Changing side chains on a minibinder against peptide deformylase

The surface this binder covers is a stretch of loop and the neighboring strands on peptide deformylase from a Bacillota bacterium, with acidic side chains next to aromatic and other nonpolar ones. The binder is a helical protein of 82 residues. All structures and outcomes here come from a structural model, so they are plausible predictions that no measurement has verified.

Target sequence: MAVRDIKKFGDPVLRFKVQPVKAFNAETIKILEDMAETMEHYKGVGLAAPQIGLNLALVVIRPGEDFPVFEFINPRITSCSGEEIDVEGCLSVAGIFGEVPRCTQVEMDYQDRKGRRKVLNTSGFFARIIQHELDHLSGVLFVDKVINFVSGEE

Starting binder: RVREALRRRNSAYGPELVDRLRDLSRRLAREGRTAEAEEVERVKEELVEVTVAALENTEAGLRLYERYEPEIEDVLERYGLI

In silico complex, binder last:
Amino acid sequence: MAVRDIKKFGDPVLRFKVQPVKAFNAETIKILEDMAETMEHYKGVGLAAPQIGLNLALVVIRPGEDFPVFEFINPRITSCSGEEIDVEGCLSVAGIFGEVPRCTQVEMDYQDRKGRRKVLNTSGFFARIIQHELDHLSGVLFVDKVINFVSGEE
Amino acid sequence: RVREALRRRNSAYGPELVDRLRDLSRRLAREGRTAEAEEVERVKEELVEVTVAALENTEAGLRLYERYEPEIEDVLERYGLI
Repeated sequence: MAVRDIKKFGDPVLRFKVQPVKAFNAETIKILEDMAETMEHYKGVGLAAPQIGLNLALVVIRPGEDFPVFEFINPRITSCSGEEIDVEGCLSVAGIFGEVPRCTQVEMDYQDRKGRRKVLNTSGFFARIIQHELDHLSGVLFVDKVINFVSGEE
Repeated sequence: RVREALRRRNSAYGPELVDRLRDLSRRLAREGRTAEAEEVERVKEELVEVTVAALENTEAGLRLYERYEPEIEDVLERYGLI
């Protein structure tokens, strides 16, 4: 496992549409493991593959210190409802925080490490993280959706 | 309440509640209420297990919740978390 460099705002890789993962092999698993270690090292709650320079539909999320890392391959939101505004930040946009409207409930399909189709329904903070990370897979950054920037208070 | 969220496949209900239980456990420990802190910590770990199981399979999460339900619900009610 290795910590990867985080790509920063302005890097073109953050703006491209990713390619789906077709091979469910040791290389894909290694990338997921590196993403998880990178996310943990920088104390993030989520990371998408474009943030480490890879145009792949891979996301990792750890919603709290008591939870494992969740891995999502080829994720796609299939249903989204409700609205809540809350503050977001991003490892690729250091020091910038802002209020972003998101759906409060999402349904998402995805694949696991063996390529098996899975469905997840979730709400609240986890749903917010999912929407944030999946935006990265379409070249969208949270700053594109901020309605009010906040001071750098943490 | 947790059972209802699991039936709706609302797997995020657990993470928010887990954070509150962790904070409660730490507060009780700081106050010297060690037995209570340990009880809350056990319930937190059970809720984590239920939440993880439910993300992979809603029915598995429900079965596991039913196993832990008396302990989880008692603590949640006693400390006003539900």

Each design is made from the best one so far, which I'll call the reference, and is compared with it. Changes always refer to binder residues.

Here V48F is predicted to lower binding sharply. In the starting design, V48 on the binder's third helix rests against the target's D66 and F67. With phenylalanine there, the model finds no reliable way to seat the binder, so there are no new contacts to inspect. A reasonable inference is that the space suits a compact valine and cannot take a ring, however nonpolar.

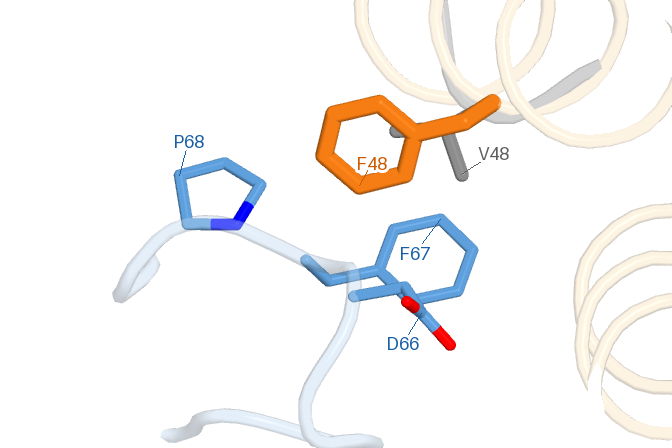
V48F beside the target's D66, F67 and P68, with the variant laid onto the earlier design's pose, the old side chain gray, the new one orange and target residues blue. These views use one predicted model apiece and draw its polar contacts as dashes; the text counts only contacts that most of the models share.

Change: K44H+E56D. Predicted effect on the binder's hold on the target: much looser. Both positions are on the third helix, where K44 lies against the target's D66 and forms a salt bridge with it, while E56 only grazes the target's K118. The variant has no dependable bound structure. Histidine is shorter than lysine and mostly uncharged, so I suspect the salt bridge, although the two changes cannot be separated.

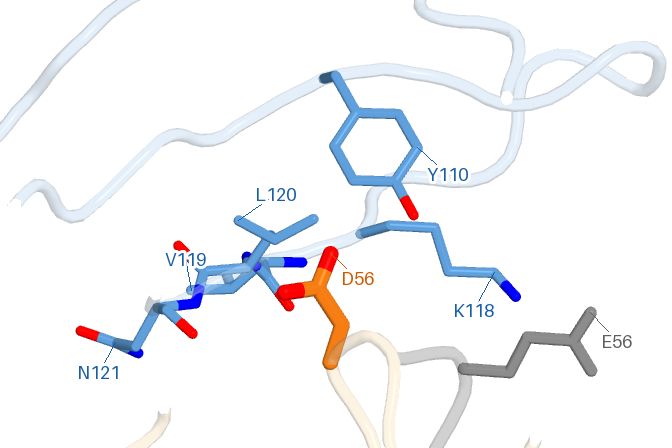
E56D near the target's K118, V119 and L120, with the variant laid onto the earlier design's pose.

What is modeled in this case is N10P+P15A, and it appears to leave binding essentially unaffected. The binder's loop residue N10 hydrogen bonds to the target's S123, and proline gives that up. On the binder's second helix, P15 sits against the target's F67, which alanine hardly reaches. Neither original contact seems to be worth much, unless the changes offset each other. The starting design remains the reference.

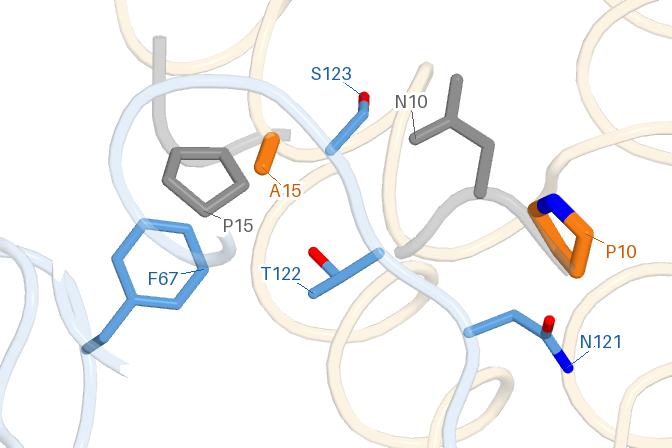
N10P and P15A with the target's F67, N121, T122 and S123.

Where A12L+K44D is made, predicted affinity falls steeply, and the binder's placement becomes uncertain. A12, early in the second helix, just brushes the target's S123, and leucine asks for more room there. K44D replaces the positive partner of the target's D66 with a negative charge, which should turn attraction into repulsion. Either change could account for the loss.

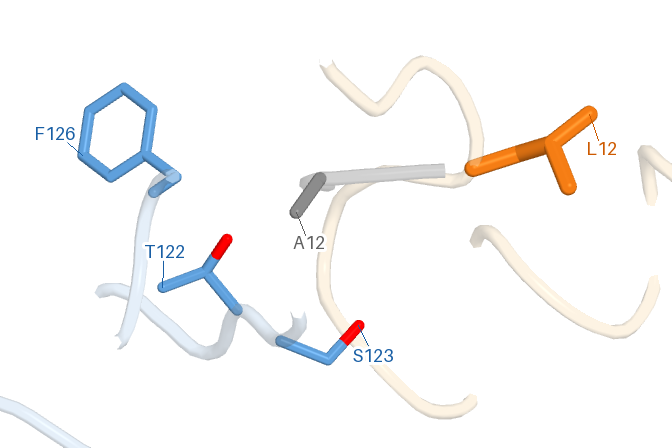
A12L near the target's T122, S123 and F126, with the variant laid onto the earlier design's pose.

Here V52I keeps predicted binding steady. V52 on the third helix touches the target's P68, and the slightly longer isoleucine also reaches the target's F67 and F70. Elsewhere, the binder's L55 picks up the target's F126 and the binder's R22 forms a salt bridge with the target's E65. The added contacts bring no clear benefit, so the change is not kept.

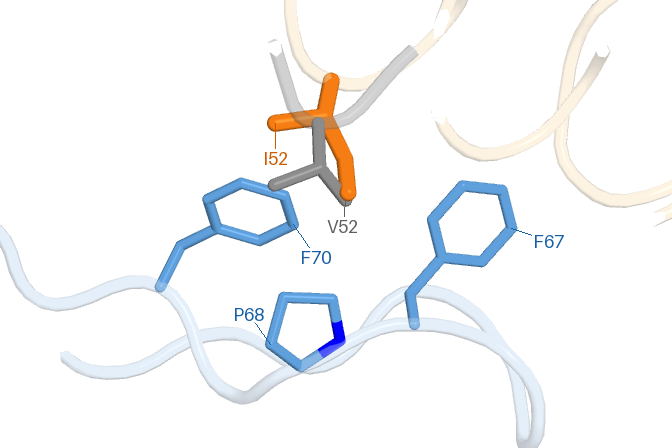
V52I with the target's F67, P68 and F70.

Change: P15F+R22Y. Modeled effect on the binder's hold: looser. In the reference, P15 touches the target's F67, while R22, further along the second helix, lies against the target's E65 and pairs with its D66. The model cannot place the variant with confidence. Tyrosine has no charge to offer that acidic pair, which is a plausible cause, but this design cannot tell us what the phenylalanine does.

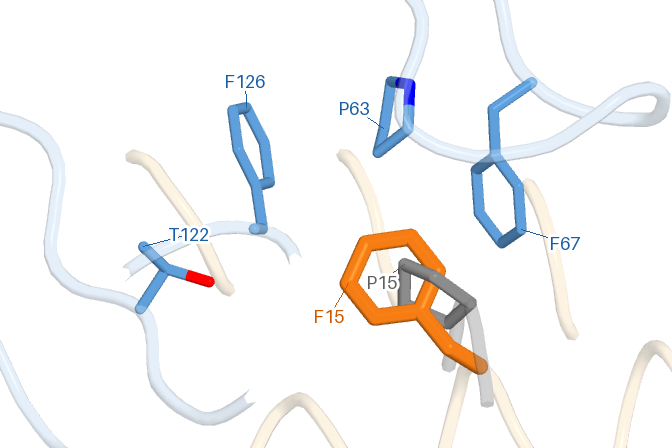
P15F with the target's P63, F67, T122 and F126.

What is modeled next is R22H, and it appears to impair binding severely. The arginine's contacts with the target's E65 and D66 give way to an interface the model cannot settle on. Because this is a single change, the loss belongs to position 22. The likely explanation is that the acidic loop needs a long, positively charged partner, which neither histidine nor tyrosine supplies.

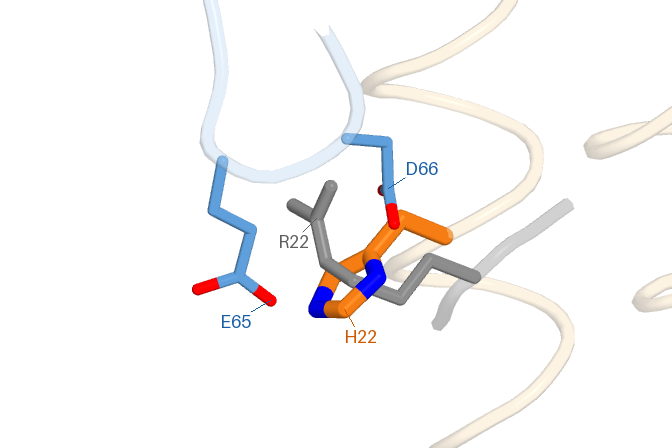
R22H with the target's E65 and D66.

Where R9F is made, the computed affinity is preserved. R9, in the loop before the second helix, leans on the target's N121, whereas phenylalanine makes no lasting contact. The binder's R22 also gains a salt bridge with the target's E65. Unlike R22, this arginine seems to have a dispensable side chain, but replacing it gains nothing and the reference stays.

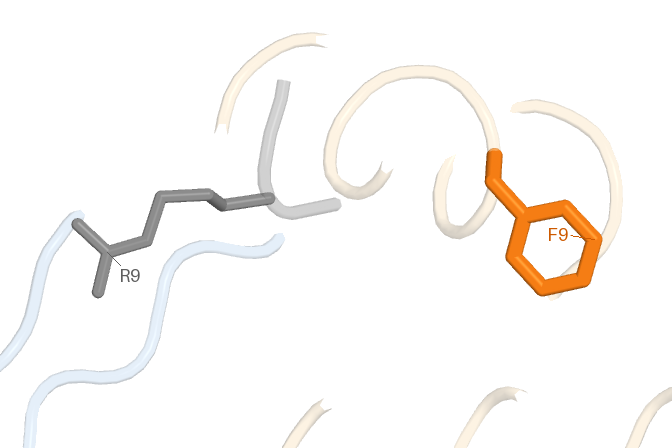
R9F, with the old binder laid onto the new pose and no target residue close enough to draw.

Here S11Y+R22N is predicted to lower binding greatly, leaving no trustworthy bound arrangement. S11, at the start of the second helix, lightly touches the target's N121 and T122, and tyrosine is far bulkier. Asparagine at 22 is short and neutral, so it cannot form the salt bridge to the target's D66. Losing R22 may be explanation enough, which leaves the tyrosine's share unknown.

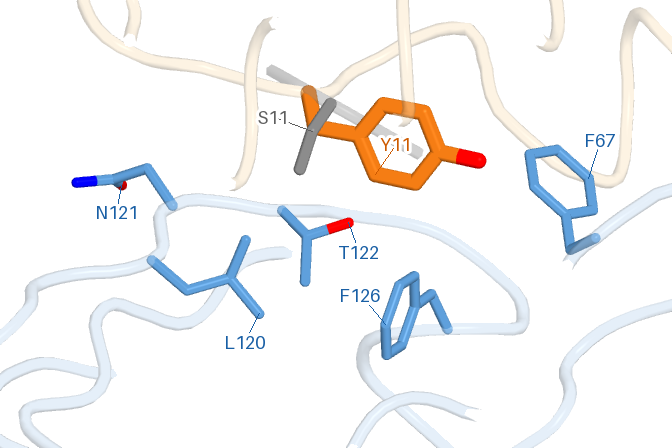
S11Y with the target's F67, L120, N121, T122 and F126.

Change: V48R. Expected effect on the binder's hold: far looser. An arginine near the target's D66 might sound attractive, but V48 also lies against the target's F67, and the model no longer finds a convincing fit. Phenylalanine and arginine differ greatly in chemistry and are both much larger than valine, so limited room is the simplest reading of both results.

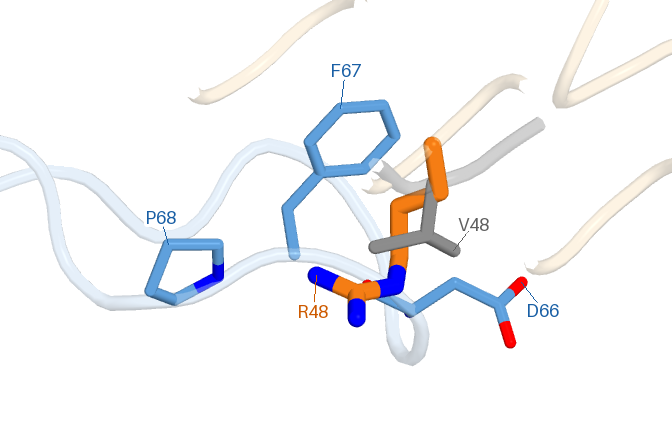
V48R with the target's D66, F67 and P68.

What is modeled in this case is S11K+V18L, and it appears to weaken binding drastically. V18 on the second helix sits against the target's D66 and F67, much as the binder's V48 does, and S11 barely meets the target's N121 and T122. With both enlarged, the binder has no well-defined position. Crowding is possible at either site, and I can't assign it to one.

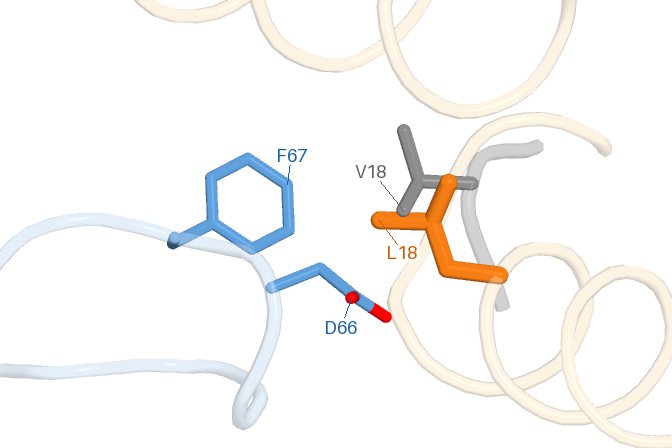
V18L with the target's D66 and F67.

Where P15F+V52I is made, predicted affinity climbs a long way. Proline at 15 touches only the target's F67, whereas phenylalanine lies against the target's P63, F67 and F126. I52 adds the target's F67 to the valine's contact with P68. Elsewhere, the binder's R9 and A12 gain backbone hydrogen bonds to the target's Q105 and S123 respectively, and the binder's R22 pairs with the target's E65, while the binder's V48 loses touch with the target's D66.

Since V52I alone is neutral, adding F15 makes the difference, probably by filling a nonpolar, aromatic patch that proline cannot span. Whether it needs I52 alongside is untested. The result also points to R22Y as the likelier trouble in P15F+R22Y. Both changes are carried forward in the new reference.

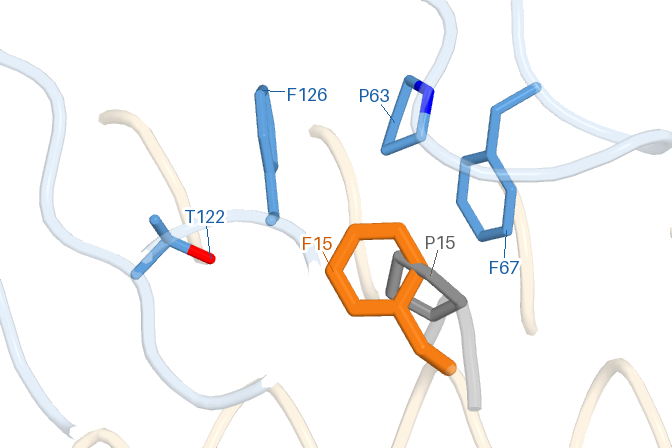
P15F with the target's P63, F67, T122 and F126.

Here S11I+R26I lowers predicted binding by a wide margin. In the new reference, S11 is hydrogen bonded to the target's T122 and S123. Isoleucine keeps a backbone hydrogen bond to the target's S123 and rests on T122, but has no hydroxyl to maintain the other bonds. R26, on the second helix, forms a salt bridge with the target's E65, and its replacement makes no stable contact. Polar interactions disappear at both sites, and either loss or both could be responsible.

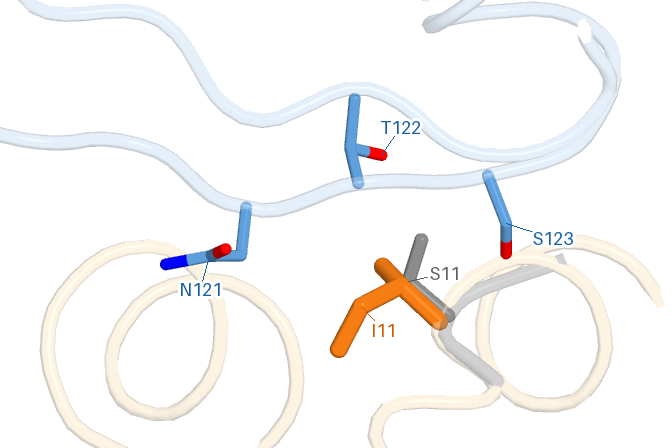
S11I with the target's N121, T122 and S123.

Change: L55M. Predicted effect on the binder's hold: tighter. L55 on the third helix contacts the target's F70, L120, T122 and F126, and its backbone hydrogen bonds to that of the target's N121. Methionine keeps that bond and trades contact with the target's L120 for packing against N121, retaining the rest. The binder's R22 also settles against the target's D66. The contacts are too similar to explain the gain fully, but a flexible, unbranched chain may fit better among the aromatic rings. M55 joins the reference.

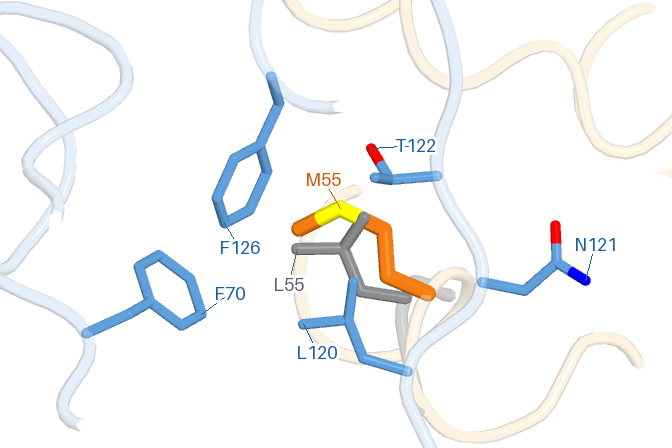
L55M with the target's F70, L120, N121, T122 and F126.

What is modeled now is E39R, and it appears to leave binding unaffected. Position 39 is on the third helix, and neither glutamate nor arginine makes a persistent contact with the target. Extra positive charge seems to do little without an acidic partner in reach, and the change is dropped.

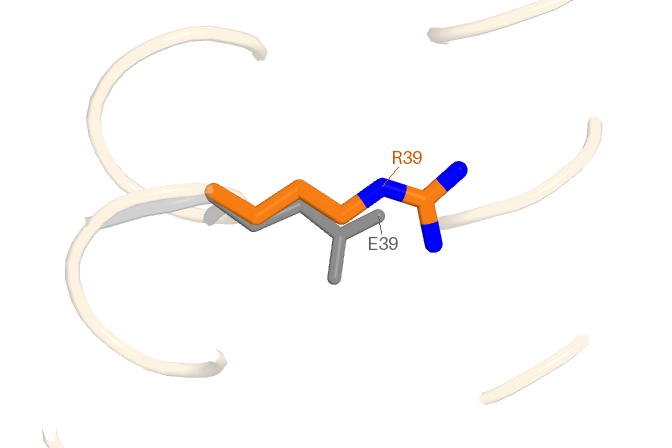
E39R, with no target residue close enough to draw.

Where R7E+P70R is made, modeled affinity stays about where it is. These positions are on the binder's first and fourth helices, and neither engages the target before or after. That presumably explains why a charge reversal and the removal of a proline pass unnoticed. Neither is kept.

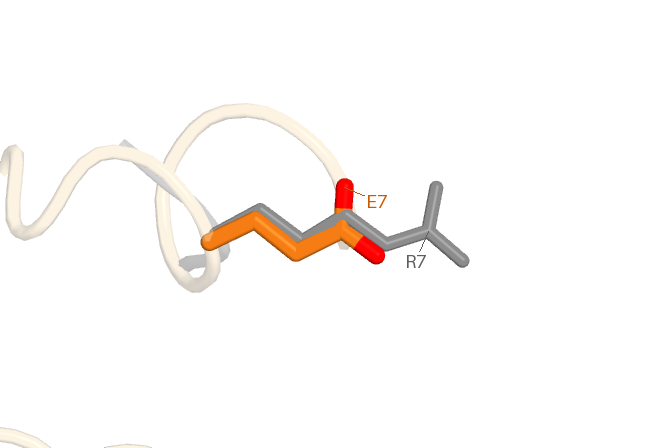
R7E, with no target residue close enough to draw.

Here E46Q keeps the computed binding steady. Although it is close in sequence to the binder's K44 and V48, E46 has no regular contact with the target, and neither does glutamine. Side chains point in different directions around a helix, so a near neighbor of an interface residue can be uninvolved. The reference is unchanged.

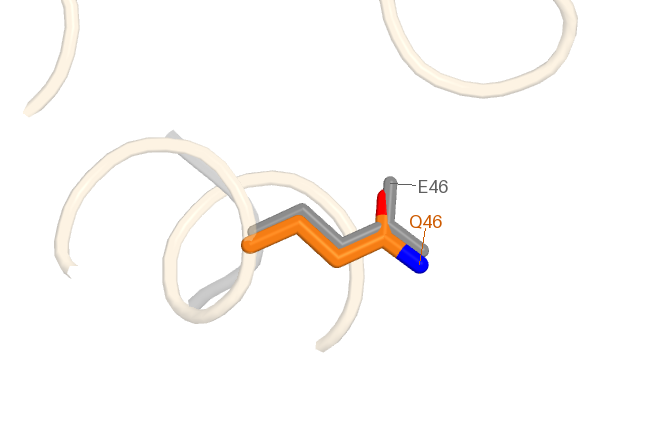
E46Q, with no target residue close enough to draw.

Change: F15L. Expected effect on the binder's hold: looser. Leucine still touches the target's F67 but loses the target's P63 and F126, and a new contact between the binder's S11 and the target's T122 does not make up for it. Being nonpolar is apparently not enough here. The broad ring seems necessary to span the patch, which fits proline and alanine performing alike. F15 stays.

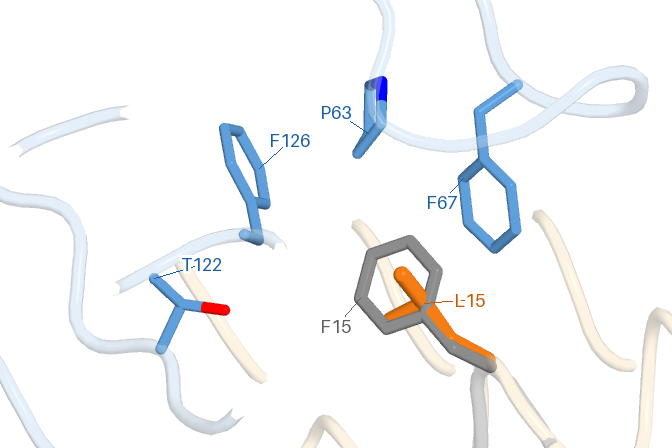
F15L with the target's P63, F67, T122 and F126.

What is modeled in this case is A12Y, and it appears to impair binding badly. Tyrosine retains the alanine's backbone hydrogen bond to the target's S123 and adds contact with the target's G124, while the binder's R22 loses its packing against the target's D66. Those differences do not readily explain so large a drop. The ring may strain a close backbone approach, which would also be consistent with the design containing A12L. Alanine is retained.

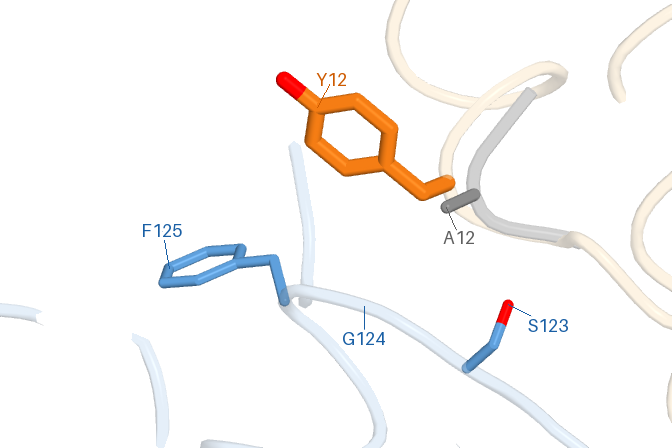
A12Y with the target's S123, G124 and F125.

The best design overall is the starting binder with P15F+V52I+L55M. It is predicted to bind far better than the start, and the model is confident in its interface.

Final binder: RVREALRRRNSAYGFELVDRLRDLSRRLAREGRTAEAEEVERVKEELVEVTIAAMENTEAGLRLYERYEPEIEDVLERYGLI

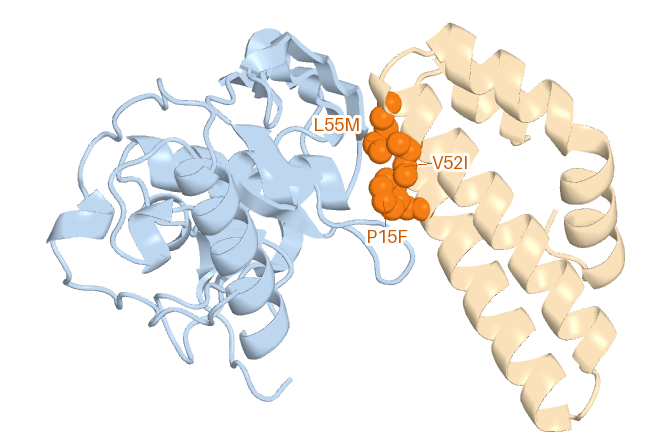
The whole final complex, with the target pale blue, the binder pale orange and the side chains that differ from the start as orange spheres.

For this target, the predictions favor nonpolar side chains of well-matched size around its F67, F70 and F126. On the binder, that means phenylalanine at 15 to span the target's P63, F67 and F126, and methionine at 55 against the target's F70 and F126. Isoleucine at 52 fits beside the target's P68, though it brings no gain alone. Binder position 48 favors a compact valine, and the same may hold at 18, where the evidence comes only from a paired change.

At the target's E65 and D66, the predictions favor long, positive side chains. The case is clearest for the binder's R22, with K44 and R26 supported by paired changes. Beside the target's T122 and S123, they favor small binder residues: alanine at 12 and probably serine at 11, for its hydrogen bonds. Avoid bulk at binder positions 12 and 48, shrinking the ring at 15, and removing positive charge opposite the acidic loop. Charge changes away from the interface are predicted to gain nothing.